Scientist: Which surface does this minibinder cover on its target, a DUF2508 family protein from Planococcaceae?

The target sequence: MLFSKRGKLKKEFDEQLINQFIEIKQSLQKAQRLEELSDDYDLFVITERKVIESKYLFLLKEARNRKVKIR

The starting binder, 86 residues long: LKEGFMQLLRNAIADIEAYKSPAEELGIAGSARRAQDLVSFLKRNLSKLEAAKSLAEVERVAEQFIRDVDEGEKRVEAAIKNNDHN

Predicted structure:
Amino acid sequence: MLFSKRGKLKKEFDEQLINQFIEIKQSLQKAQRLEELSDDYDLFVITERKVIESKYLFLLKEARNRKVKIR
Amino acid sequence: LKEGFMQLLRNAIADIEAYKSPAEELGIAGSARRAQDLVSFLKRNLSKLEAAKSLAEVERVAEQFIRDVDEGEKRVEAAIKNNDHN
Repeated sequence: MLFSKRGKLKKEFDEQLINQFIEIKQSLQKAQRLEELSDDYDLFVITERKVIESKYLFLLKEARNRKVKIR
Repeated sequence: LKEGFMQLLRNAIADIEAYKSPAEELGIAGSARRAQDLVSFLKRNLSKLEAAKSLAEVERVAEQFIRDVDEGEKRVEAAIKNNDHN
């Protein structure tokens, strides 16, 4: 059962972007703190931060291109 | 290292694919293309980890992944500075 809900889908998509941006910023801060606390063998901790950063930068670029305000 | 890194990649891939679906449905082609590029990048690294036979190979994949993300960060930062400084 498919009917066109394009306007509703776009609104939900914009809201999803905002929510994901908030969540990923929290995840990034947490990963950065873990990296600061980790003295032994940082490669996995650094890698975790980089995975999170790649998603954060993607979402930031999407917000700019789609002109979604996240402030 | 290997199992944790693979799990991080799988989770990220799933998140980006979930974003890509509505972007395609709404016809936001730039968004779908950028999402596919990130998914492809993450999947390539996942495949390299699946093929890795030693800790040294896993470390090499992780180190190259970090460098690739750093390059992407520099490109995004440059774009922001050129267009909008807020």

Colleague: Its three helices cover a helical face where aromatic and aliphatic side chains lie among charged ones. All structures and binding outcomes here are computed, reflecting a model's assessment of the interface rather than measurement. Each mutant is built on and compared with the best binder so far, the template.

Scientist: What happens with Y19→A in the binder's first helix?

Colleague: It ranks worse. Tyrosine lies against target F13 and F58 and hydrogen-bonds to target E62 and R66. Alanine only grazes the surface, probably leaving that aromatic patch poorly covered.

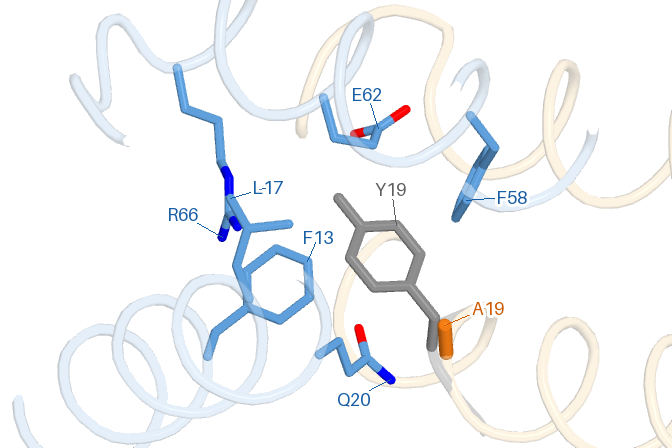
Y19→A with target F13, F58, E62 and R66; close-ups show the old side chain in gray, the new in orange and target residues in blue. Dashes in these pictures mark polar contacts in a single prediction; some don't hold up in repeat predictions, and the text doesn't count them.

Scientist: And Y19→R + A62→L?

Colleague: That pair is predicted to bind better and becomes the template. Arginine keeps contact with target F13 and F58, reaches L17, and trades tyrosine's hydrogen bonds for one to target Q20. In the third helix, leucine offers target L43 more nonpolar surface than alanine does. Either mutation could account for the gain.

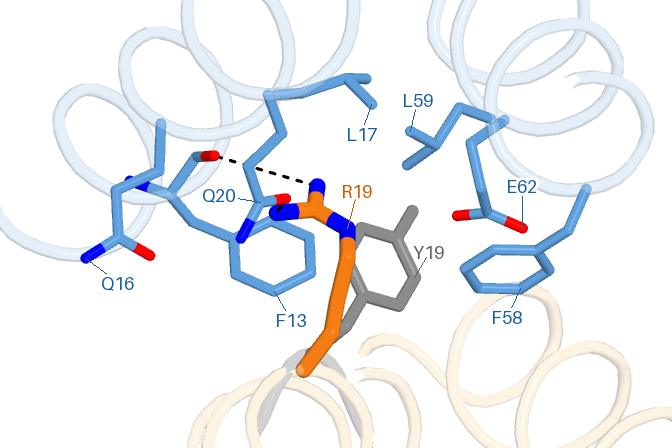
Y19→R with target F13, L17, Q20 and F58.

Scientist: How about D15→N + R19→F?

Colleague: It scores below the template. In the first helix, neutral asparagine gives up the salt bridge to target K55. Phenylalanine retains the nonpolar contacts but cannot hydrogen-bond to target Q20. Both polar losses plausibly contribute.

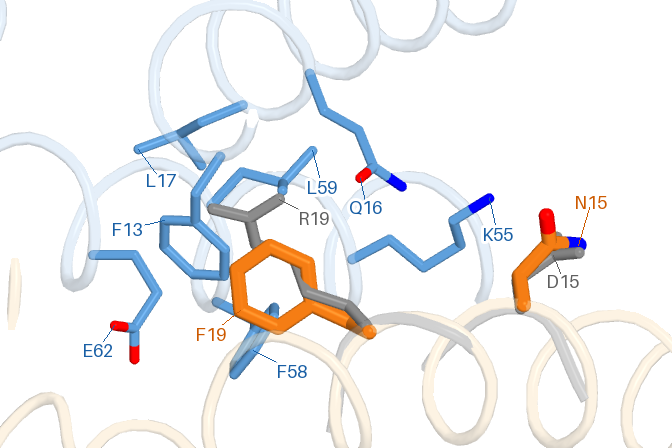
D15→N + R19→F with target F13, L17, K55 and F58.

Scientist: What does A79→G do?

Colleague: It is computed to be unfavorable. Alanine only brushes target R64, so contacts explain little. Glycine's flexibility may destabilize the binder's third helix.

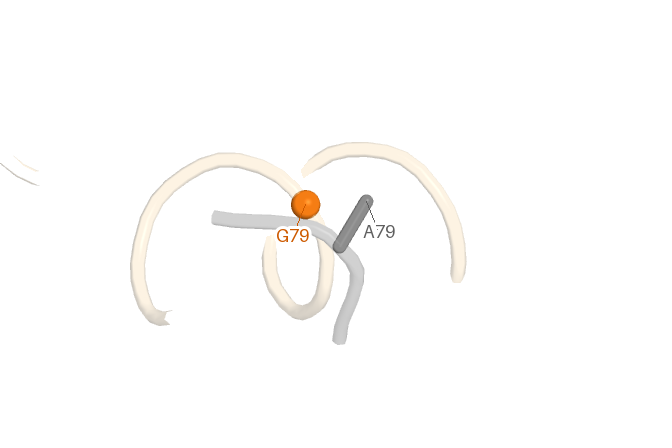
A79→G, with no target residue near enough to draw.

Scientist: What about S31→I + R34→H in the second helix?

Colleague: That mutant ranks far worse. Serine hydrogen-bonds to target E62, and arginine forms a salt bridge with it. The replacements still touch the target but supply neither interaction, probably leaving the carboxylate short of partners. Binder R19 also loses contact with target F13 and L17.

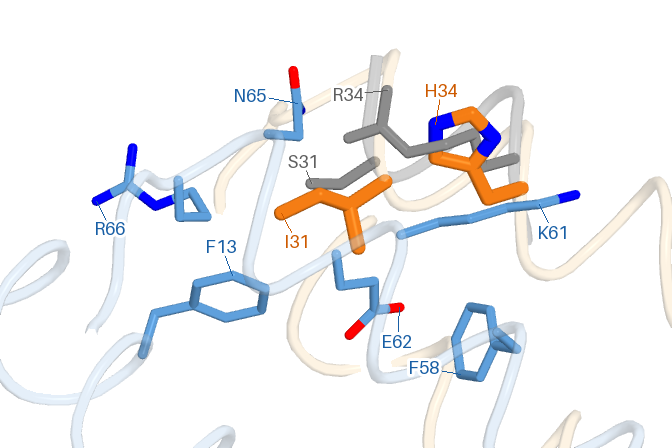
S31→I + R34→H with target F13, F58, K61 and E62.

Scientist: And R19→Y + R34→I?

Colleague: It is a poorer predicted binder. Tyrosine covers target F13, L17 and F58 without arginine's hydrogen bond to Q20. Isoleucine keeps touching target F58 and N65 but drops the E62 salt bridge. New hydrogen bonds from binder A29 and S31 to target N65 apparently don't compensate.

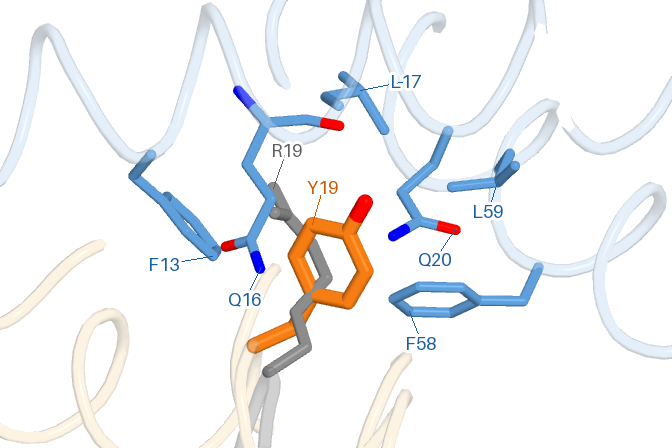
R19→Y with target F13, L17, Q20 and F58.

Scientist: How does E25→D + E59→I fare?

Colleague: It scores far below the template. Beforehand, binder E25 in the first helix skims target R6, and binder E59 in the third rests against target L43. The mutant cannot be placed reliably on the target, so there are no new contacts to explain the drop.

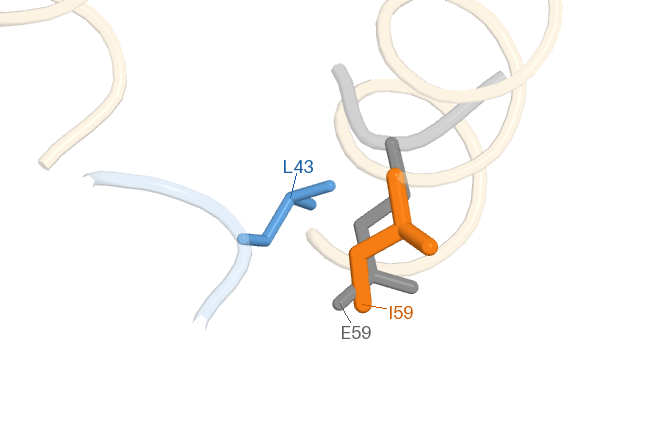
E59→I with target L43.

Scientist: What about R19→S + E59→K?

Colleague: This one is predicted to bind far worse. Serine is too short to replace arginine against target F13, L17 and Q20, and hardly reaches F58. Lysine still meets target L43. The uncovered patch is a likely cause, though the charge reversal may also matter.

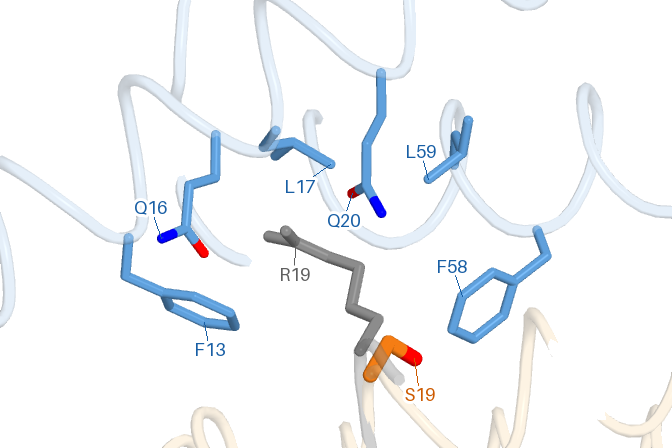
R19→S with target F13, L17, Q20 and F58.

Scientist: And I28→L, in the loop after the first helix?

Colleague: It scores above the template and replaces it. Isoleucine touches target K10, F13 and R66, while leucine keeps F13 and R66. The contacts don't explain the gain, but leucine's different branching may suit the loop.

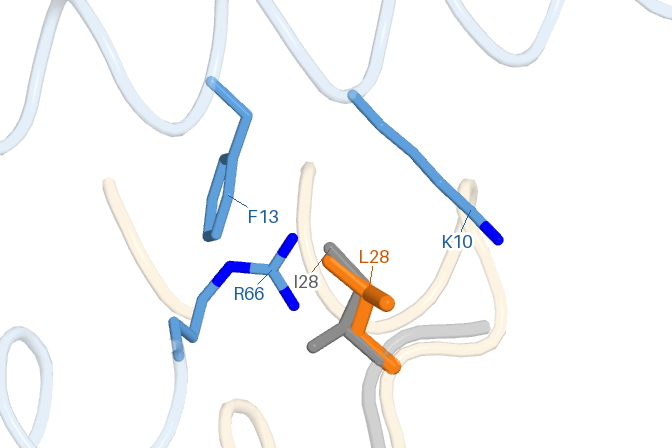
I28→L with target K10, F13 and R66.

Scientist: What does E73→K do in the third helix?

Colleague: It is computed to be strongly unfavorable. Glutamate lies against target L57 and near the like charge of target E53, so lysine looks complementary. Yet the mutant has no dependable modelled placement, which leaves the result unexplained.

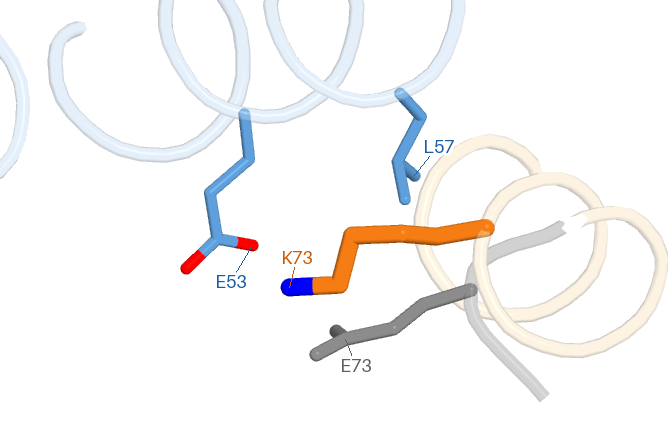
E73→K laid onto the earlier design's pose, with target E53 and L57.

Scientist: How about F5→W + L26→N, at opposite ends of the first helix?

Colleague: That ranks far worse. Tryptophan keeps phenylalanine's contacts with target L43, F44 and T47. Leucine covers target L9, K10 and F13, and its backbone hydrogen-bonds to R6. Asparagine bonds to the backbone of target K10 instead, and places a polar amide against L9 and F13. That mismatch, or tryptophan's bulk, may be responsible.

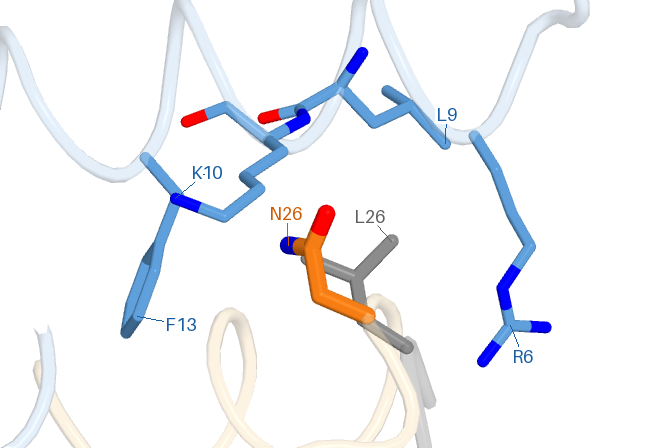
L26→N with target R6, L9, K10 and F13.

Scientist: And R19→Y + E73→K?

Colleague: The pair makes a better predicted binder and becomes the template. Tyrosine stays against target F13 and F58, gives up L17 and Q20, and hydrogen-bonds to E62. Lysine keeps the contact with target L57 and turns the like-charge pairing with E53 into a salt bridge. E73→K alone ranks far worse on the same template, so its value appears to depend on binder position 19. The contacts don't show why.

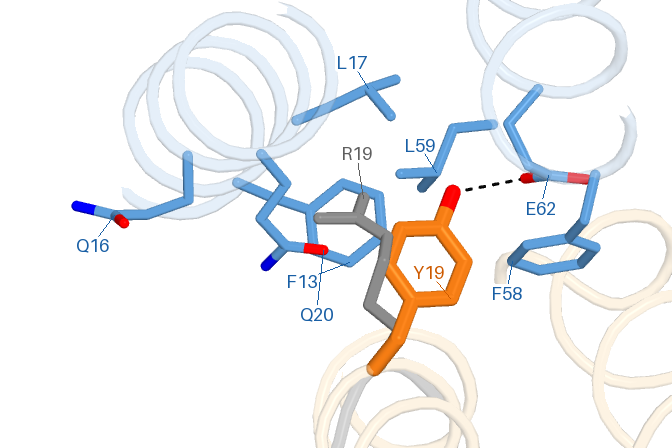
R19→Y with target F13, L17, F58 and E62.

Scientist: What happens with L62→E?

Colleague: It scores far below the template. Glutamate still touches target L43, but puts a charge against a hydrophobic side chain. Binder F5 also loses target L43 and F44, and binder L8 loses target T47, suggesting that leucine supports this whole nonpolar cluster.

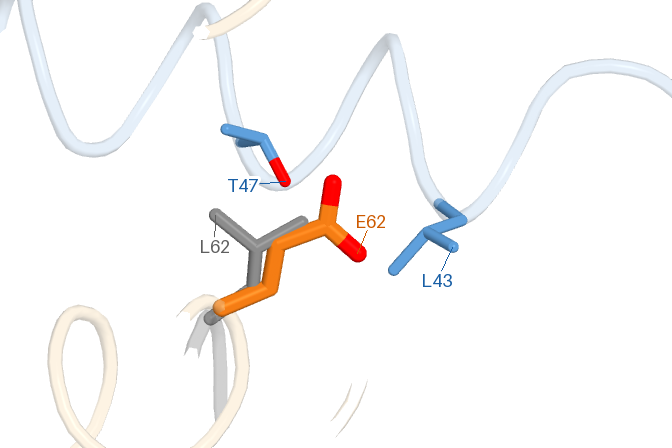
L62→E with target L43 and T47.

Scientist: And G27→I + L62→Q?

Colleague: That mutant is predicted to bind far worse. The loop glycine just reaches target R6, while isoleucine makes no lasting contact. Glutamine stays beside target L43, with the same losses at binder F5 and L8 as glutamate. Polarity even without charge may therefore be costly here, although replacing glycine could also strain the loop.

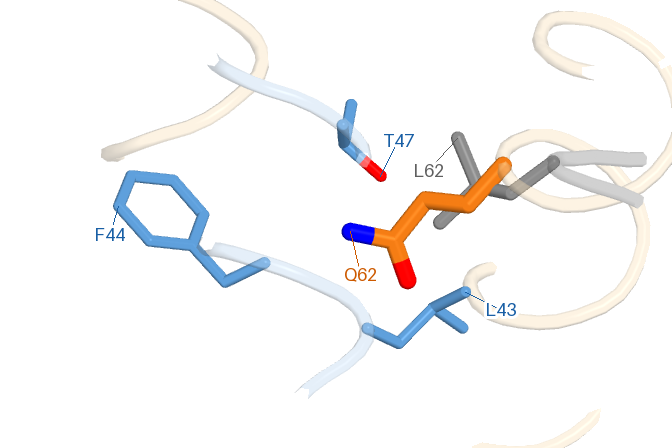
L62→Q with target L43, F44 and T47.

Scientist: What about D70→L + I80→L in the third helix?

Colleague: It ranks worse. Leucine at binder position 70 forfeits the salt bridge to target K50, while either side chain at 80 touches target R64. Binder V69 also loses target S54. The missing bridge is the likelier cause, though the pair doesn't isolate it.

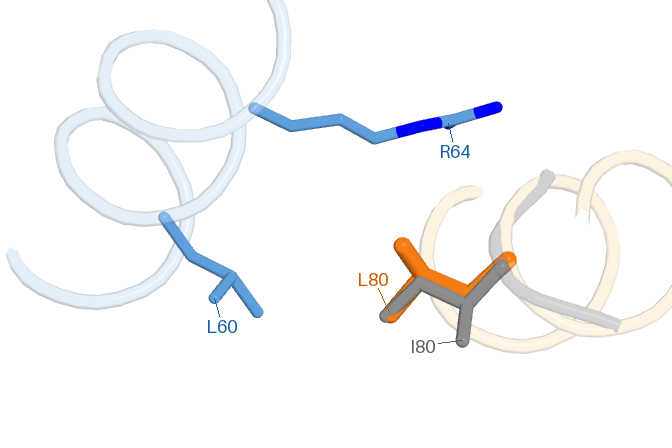
I80→L with target L60 and R64.

Scientist: How does L42→T + V69→Q fare?

Colleague: It is computed to be unfavorable. In the second helix, threonine loses leucine's faint contact with target S54. In the third, valine sits against target K50 and S54, but glutamine keeps only S54. Binder F65 loses target K50 too, so looser packing around that lysine may contribute.

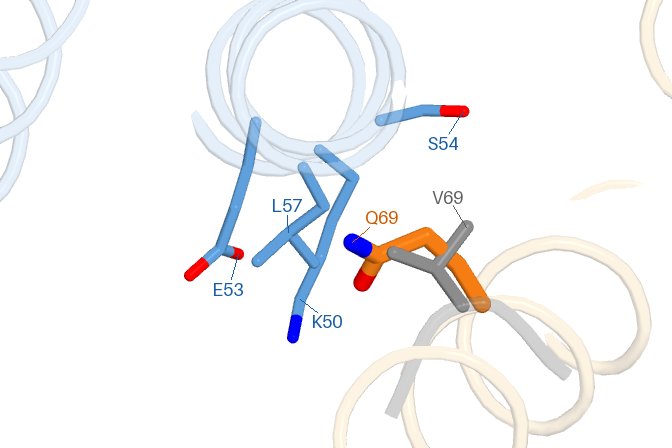
V69→Q with target K50, E53, S54 and L57.

Scientist: And L62→W + V69→Q?

Colleague: It is a far poorer predicted binder. Tryptophan extends beyond target L43 to I46 and T47, hydrogen-bonding to the latter, and glutamine swaps valine's packing for hydrogen bonds to target K50 and E53. But binder F5 loses target L43 and F44, perhaps crowded out by the large ring. Added contacts need not repay disturbed packing.

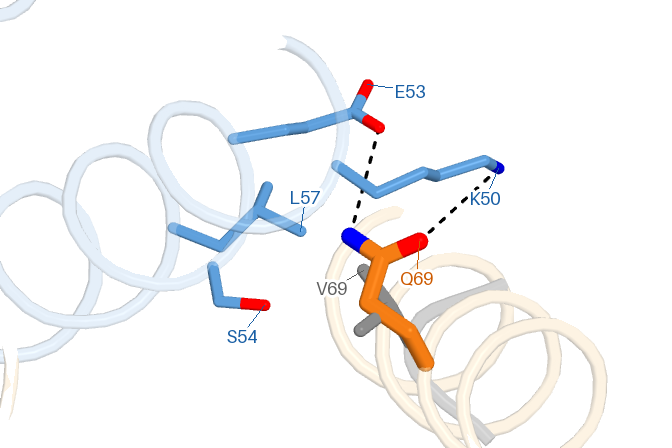
V69→Q beside target K50, E53, S54 and L57.

Scientist: What does L28→A do?

Colleague: It scores below the template. Leucine reaches from the loop to target F13 and R66, whereas alanine holds neither, suggesting that this position needs a longer side chain.

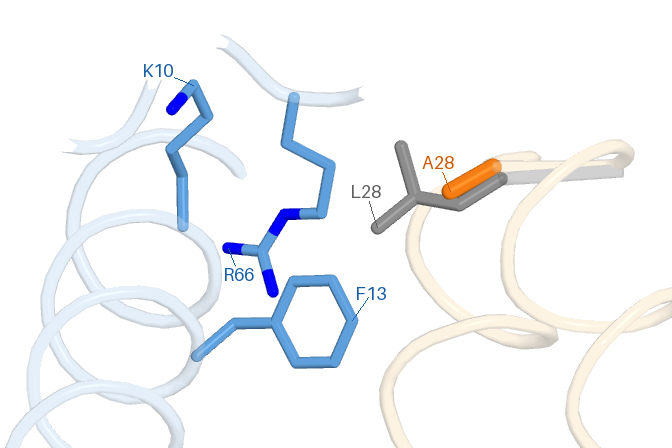
L28→A with target K10, F13 and R66.

Scientist: Which design ranks best overall?

Colleague: The one carrying I28→L + A62→L + E73→K, with the original tyrosine back at position 19. It is predicted to bind far better than the starting binder, and its interface is modelled with confidence.

Its sequence: LKEGFMQLLRNAIADIEAYKSPAEELGLAGSARRAQDLVSFLKRNLSKLEAAKSLAEVERVLEQFIRDVDEGKKRVEAAIKNNDHN

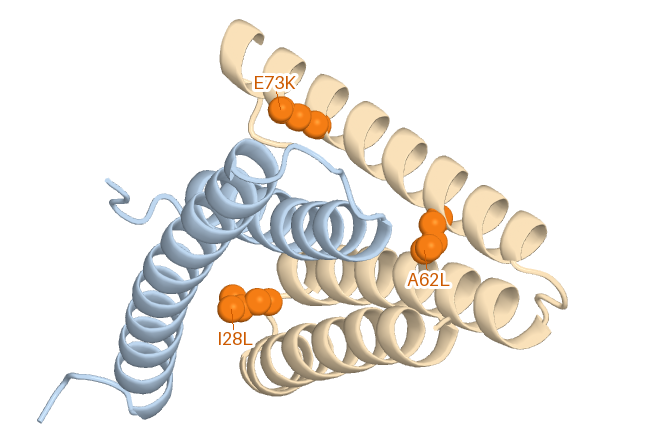
The final complex, with the target in pale blue, the binder in pale orange and the side chains that differ from the start as orange spheres.

Scientist: So what does this target want from a binder?

Colleague: The predictions favor covering two hydrophobic patches. Around target F13 and F58, they favor a large side chain that can hydrogen-bond at binder position 19, supported by leucines at 26 and 28. Arginine and tyrosine both appear at 19 in improved designs, but tyrosine is preferred alongside binder K73. Around target L43 and F44, they favor leucine at binder position 62, with binder F5 and L8 seated nearby.

They also favor partners for the target's charges: binder D15 for target K55, binder S31 and R34 for target E62, binder D70 for target K50 and, given Y19, binder K73 for target E53. A compact nonpolar residue seems to suit binder position 69. Much of this rests on paired mutations, so individual contributions remain uncertain.

In the binder, the predictions argue against small side chains at 19 or 28, polar or oversized ones at 62, glycine at helical position 79, and trading salt bridges for nonpolar contact.